# A minibinder against a LiaF-like domain

The starting design was a 64-residue, three-helix minibinder that laid its first and third helices against a cell wall-active antibiotics response LiaF-like C-terminal domain-containing protein from Actinomycetes.

Target sequence: MNSSISTTRTAADAAAEPVRLHVDHNAVKRLGNWTSADRFEVRARRGSVVLDLRSAQLPAGELVVDLDLDRALVKLLLPDDAVVDQRDIAWSGSGKVKDSVGQHNARKNKDAEPAADVRRVRLTGRIHSGEVRVARGGVAMLAAMFSREYVEDVKQARREGTWPTVDDPTRAPKNA

Starting design: NELKEYFRRALRIFRKYLSPLIEDEENRELYYRAERNLILMINSDDKKEIKRYKKEFKKVFPQL

Modelled complex:
Amino acid sequence: MNSSISTTRTAADAAAEPVRLHVDHNAVKRLGNWTSADRFEVRARRGSVVLDLRSAQLPAGELVVDLDLDRALVKLLLPDDAVVDQRDIAWSGSGKVKDSVGQHNARKNKDAEPAADVRRVRLTGRIHSGEVRVARGGVAMLAAMFSREYVEDVKQARREGTWPTVDDPTRAPKNA
Amino acid sequence: NELKEYFRRALRIFRKYLSPLIEDEENRELYYRAERNLILMINSDDKKEIKRYKKEFKKVFPQL
């Protein structure tokens, strides 16, 4: 009998390892199926970051994005019906969270309550003269398609006989 | 060519997901203007024109 207790790694253990992004006078895009983490730390100074959080590989439950921005832009690509909680952001200087047309259409249907399994994203940390832009659903898909990353994704998918994922990371994997 | 296939796919996605904007008179003109620029990108062989049409589409796209 093995006397050491084998501890099953839980979703909480995986959540303790955040993805950390640091951008200074630069632009970084993480598109498609680039991660399976549920915590993100973004430090950006005079730069921009695009985080694609549409992937089916992301854990169930709330995603947490901890921001430390100074004159920086963060764009989030989300499912159409995602719920964004910005209450925990400490703002200084000018800036705001700007949301996409997809949310506008969803809000016109006021009888729709968020389903229990809807994607939830909590924004926290601090923003010094910065902005967060949310692109949802089809707008997010179009935004991803207007990227160099998508062009390269299509080329690689063709070479490998697979499907591109940057436009729609919820697409089922190709199985032979 | 591959670039035109990319634009045709974008037009199909645009029509599928952004067509609800037509329901709102105020957004209807924005929808058709954006659609026209995608169609112009598909039908152009001139990189300079394509870049111009892409810029015009993006002016409407972030507002939508």

Every structure here was predicted, and every outcome was computed from those models rather than measured.

Residues numbered up to 64 below are the binder's, and higher numbers are the target's. The interface centred on a hydrophobic stretch from G138 to F146. Binder I13, F14, Y17, L18 and F61 covered its helical part, while K54, F57 and K58 gathered around F146. Y6 and R9 met M145 and Y150, and salt bridges joined E2 to R158 and R9 to D167.

## Round 1: F61N/L64E

F61N/L64E was expected to hurt relative to the starting design, the first reference. F61 had covered target V139, L142 and A143, whereas L64 only grazed S100. The variant could not be placed reliably. Losing hydrophobic cover was a plausible cause, though the swaps were not separated.

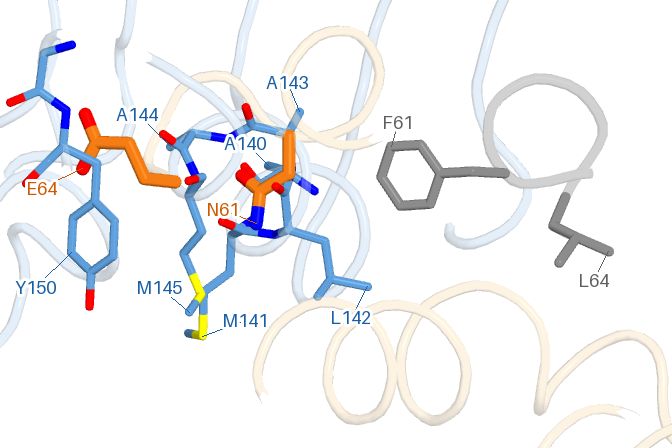
F61N/L64E overlaid on the earlier pose near target L142 and A143, with old side chains gray, new ones orange and target residues blue. The close-ups each come from a single predicted structure, whose polar contacts are dashed; a bond that most other predictions lack is treated as absent in the text.

## Round 2: P62D

P62D was expected to help greatly, and it became the reference. The proline, late in helix 3, had made no lasting contact. Aspartate formed salt bridges with target K75 and R133, while P20 and L21 settled against H104 and S100. Charge pairing probably contributed, and removing proline may also have steadied the helix.

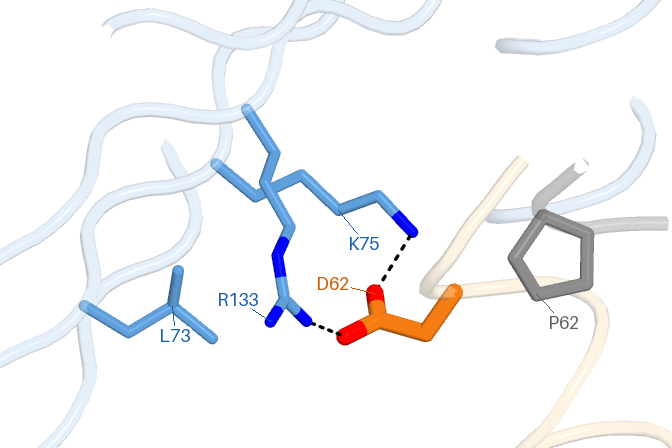
P62D beside target L73, K75 and R133.

## Round 3: F14V/D62Y/L64Y

Together, F14V/D62Y/L64Y were expected to hurt badly. Y62 gave up the salt bridges and hydrogen-bonded to target K98 through its backbone. The smaller V14 still touched L142, and Y64 exchanged a backbone bond to S100 for contact with V139. The missing charge was a likely, unproven cause.

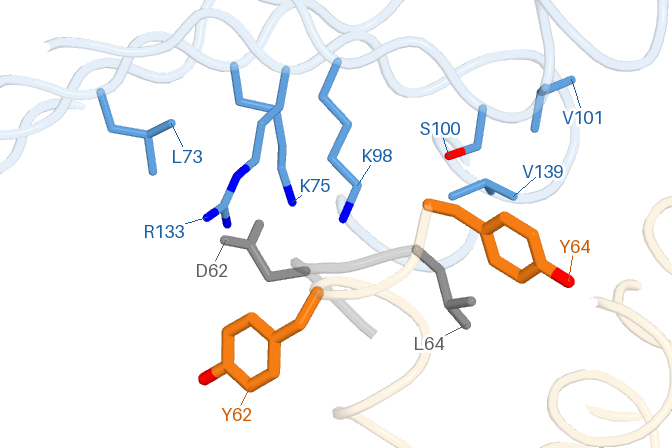
D62Y/L64Y with target K75, K98, S100, R133 and V139.

## Round 4: A10I/F61L

The pair A10I/F61L was expected to hurt. In helix 1, isoleucine kept alanine's contact with target F146 and added L142, but L61 fell short of A143, and E2 parted from R158. Extra bulk at position 10 may have shifted the binder.

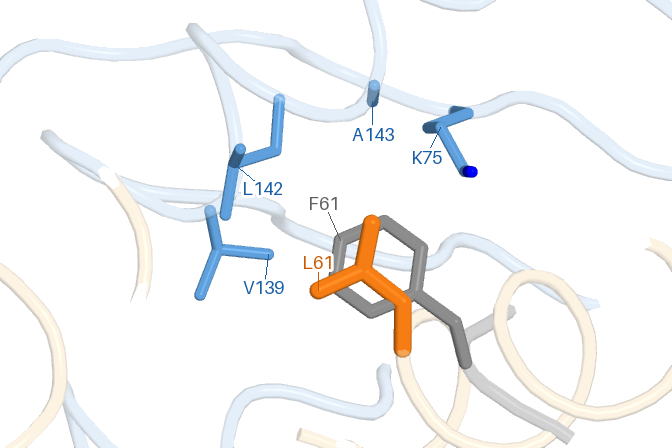
F61L with target V139, L142 and A143.

## Round 5: N27Y

N27Y, a loop swap, was expected to hurt considerably. Asparagine had only brushed target S100, whereas tyrosine lay against it and made a hydrogen bond. However, Y6 lost its bond to the M145 backbone, and L21 left S100 and V101. These losses may have outweighed the local gain.

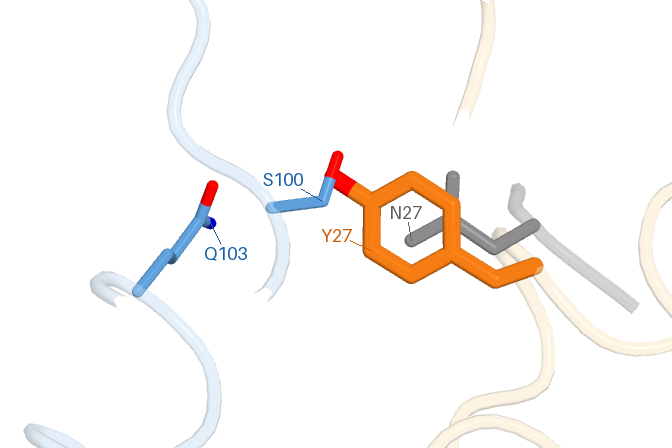
N27Y near target S100 and Q103.

## Round 6: A10E/N27R/D62E

Combining A10E/N27R/D62E was expected to hurt severely, and no dependable binding arrangement emerged. A10 had touched target F146, N27 had skimmed S100, and D62 had paired with K75 and R133. Placing a charge against F146 seemed costly, but no single swap could be blamed.

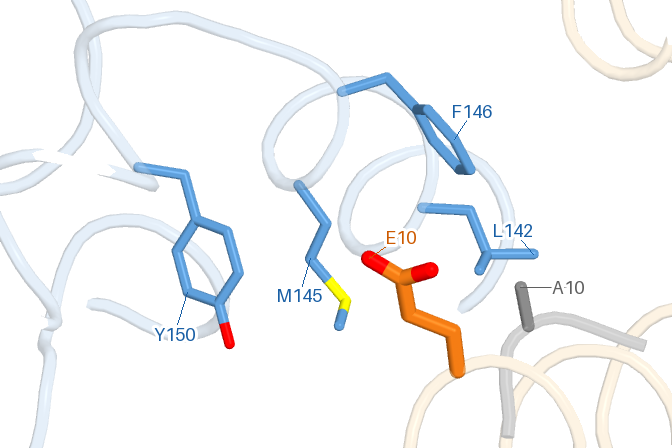
A10E with target L142, M145, F146 and Y150.

## Round 7: P20S/D62Q/Q63Y

P20S/D62Q/Q63Y was also expected to hurt. Serine lost proline's contact with target H104, neutral Q62 scarcely reached K98 and R133, and Y63 lacked the earlier backbone bond to K98. The result fitted a preference for negative charge at position 62 without isolating it.

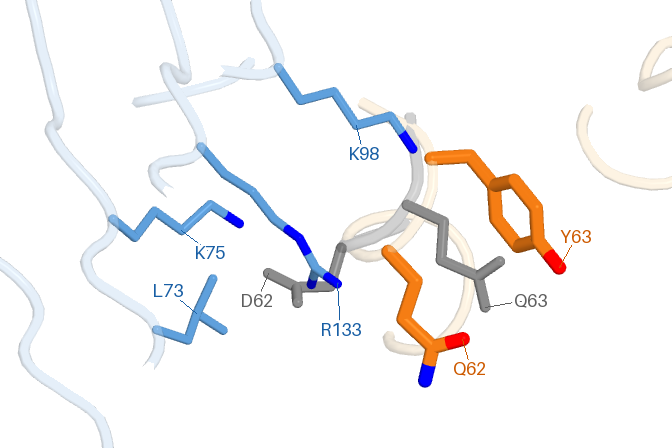
D62Q/Q63Y beside target K75, K98 and R133.

## Round 8: F61L

Alone, F61L was expected to make little difference, and the reference stayed. Leucine covered target V139, L142 and A143 as phenylalanine had, suggesting that this patch needed no aromatic ring. That pointed to A10I, alone or in combination, as the liability in round 4.

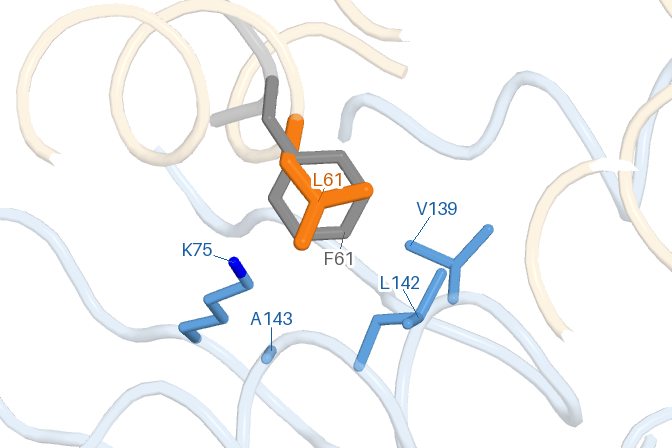
F61L facing target V139, L142 and A143.

## Round 9: Y6F/E26N/F61L

Y6F/E26N/F61L was expected to help, and all three swaps entered the reference. Without the hydroxyl, F6 lost the hydrogen bond to the target's M145 backbone but still nestled against M145, F146 and Y150. Loop position 26 had no regular partner before or after, and L61 kept its patch. Since F61L alone had been neutral, Y6F or E26N probably mattered, though the contacts did not show why.

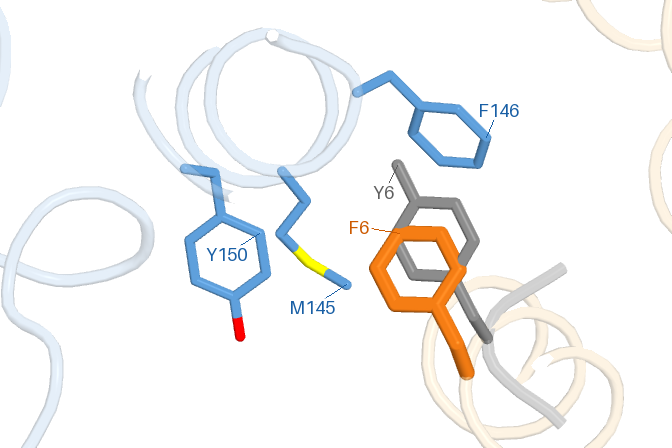
Y6F with target M145, F146 and Y150.

## Round 10: N27Y/K47P

N27Y/K47P was expected to help and was carried forward. Where N27 had been unengaged, tyrosine rested on target S100 and H104 and hydrogen-bonded to the S100 backbone. Binder D24 also gained a hydrogen bond to H104. Position 47 stayed off the interface, early in helix 3, where proline is often tolerated. The contrast with round 5 could have reflected K47P or the intervening swaps.

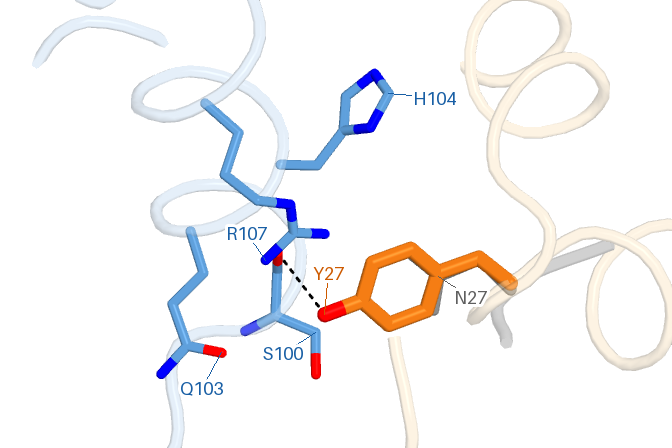
N27Y among target S100, Q103, H104 and R107.

## Round 11: F6W

Enlarging the ring with F6W was expected to hurt. Tryptophan met target M145, F146 and Y150 just as phenylalanine had, so the contacts offered no explanation. The larger indole may have fitted less comfortably.

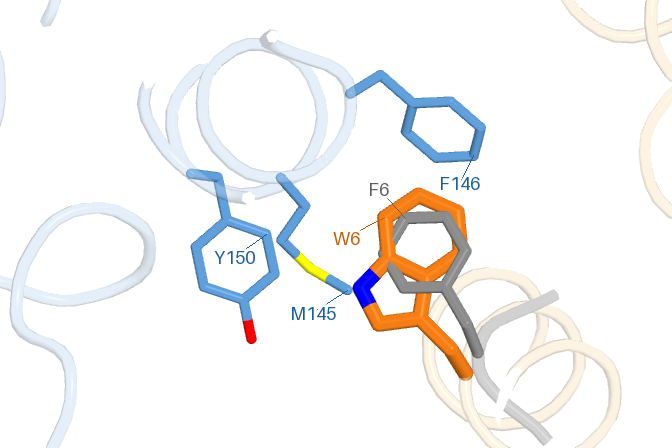
F6W beside target M145, F146 and Y150.

## Round 12: F57Y

F57Y added only a hydroxyl, yet was expected to hurt greatly. This helix 3 ring still touched target F146, but binder M41 lost F146, L61 lost A143, and the bridge from E2 to R158 disappeared. A polar group in this hydrophobic cluster may have disturbed the surrounding fit.

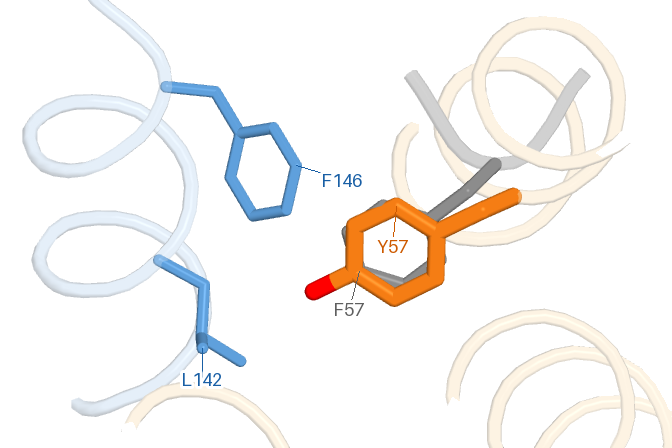
F57Y with target L142 and F146.

## Round 13: F6N/M41A/D62A

The set F6N/M41A/D62A was expected to hurt substantially. N6 no longer held target M145, F146 or Y150, A41 in helix 2 no longer reached F146, and A62 could not pair with K75. Hydrophobic and ionic contacts vanished together, leaving their shares unknown.

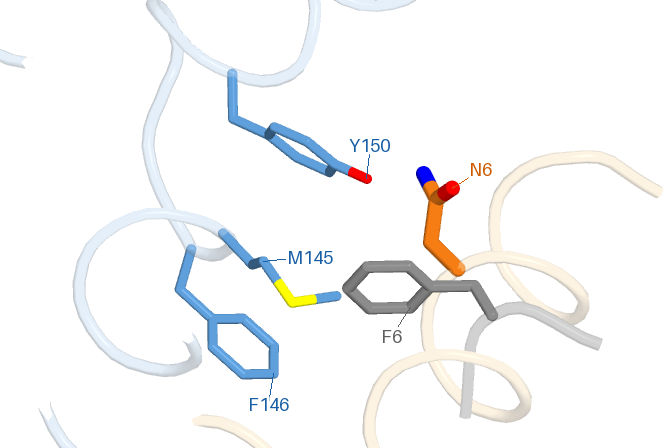
F6N near target M145, F146 and Y150.

## Round 14: I13K/L61F

I13K/L61F was expected to hurt sharply. K13 kept isoleucine's neighbours, target M141, L142 and M145, but brought a charge among them, and nearby R9 lost its bridge to D167. F61 retained leucine's contacts. Because those two side chains had performed alike earlier, lysine was the likelier cause.

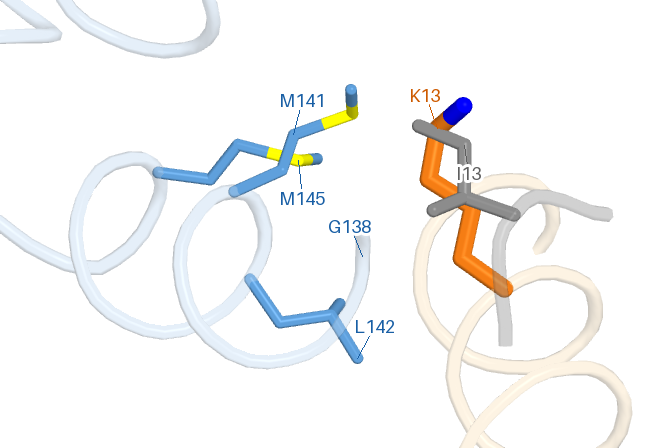
I13K among target G138, M141, L142 and M145.

## Round 15: L21H

Near the end of helix 1, L21H was expected to hurt. Leucine had leaned on target H104, while histidine found no stable partner. D24 also lost a salt bridge to R107, and Y27 its bond to the S100 backbone, suggesting that leucine supported the adjoining loop.

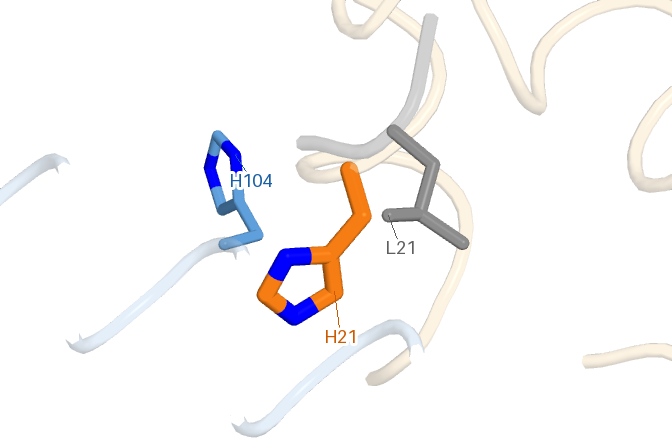
L21H beside target H104.

## Round 16: F6V/L61F

Introducing F6V/L61F was expected to hurt a great deal. Valine reached target Y150 but not M145 or F146, and the distant Y27 loosened from S100 and H104. Position 61 kept its partners, so the shortened side chain at position 6 was the more probable cause.

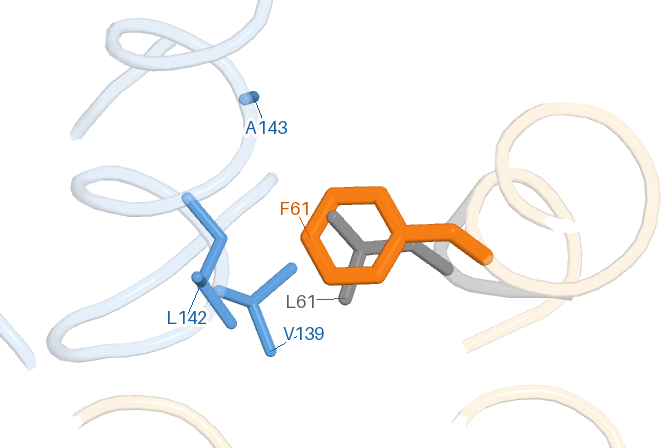
L61F with target V139, L142 and A143.

## The resulting design

The best design came from round 10 and carried Y6F/E26N/N27Y/K47P/F61L/P62D. It was predicted to bind far better than the start, with a confidently modelled interface.

Final design: NELKEFFRRALRIFRKYLSPLIEDENYRELYYRAERNLILMINSDDPKEIKRYKKEFKKVLDQL

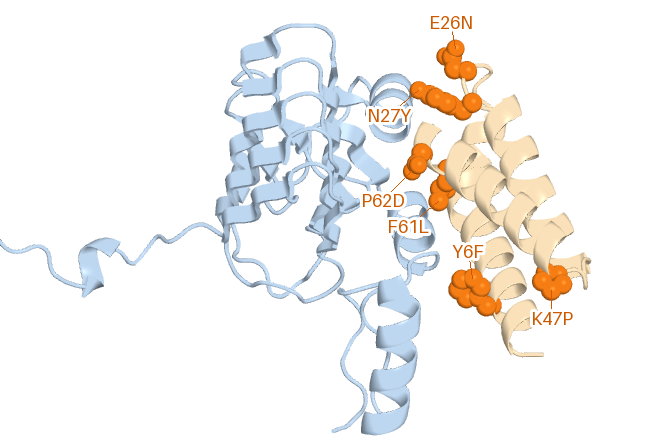
The final complex, with the target pale blue, the binder pale orange and side chains differing from the start as orange spheres.

## What this target wants from a binder

The predictions favored nonpolar cover from target G138 to F146: isoleucine at binder position 13, phenylalanine at 6 and 57, and leucine or phenylalanine at 61. F7, F14, L18, M41 and a small A10 completed that surface.

Around it, they favored aspartate at 62 facing target K75, the clearest single gain, and leucine at 21 against H104. E2, R9 and D24 supplied further salt bridges. Tyrosine at 27 suited S100 and H104 only in the later design containing P47.

They argued against a hydroxyl at 57, histidine at 21 and tryptophan at 6. Less directly, combined swaps warned against small residues at 6, bulk or charge at 10, charge at 13, polarity at 61 and replacing D62.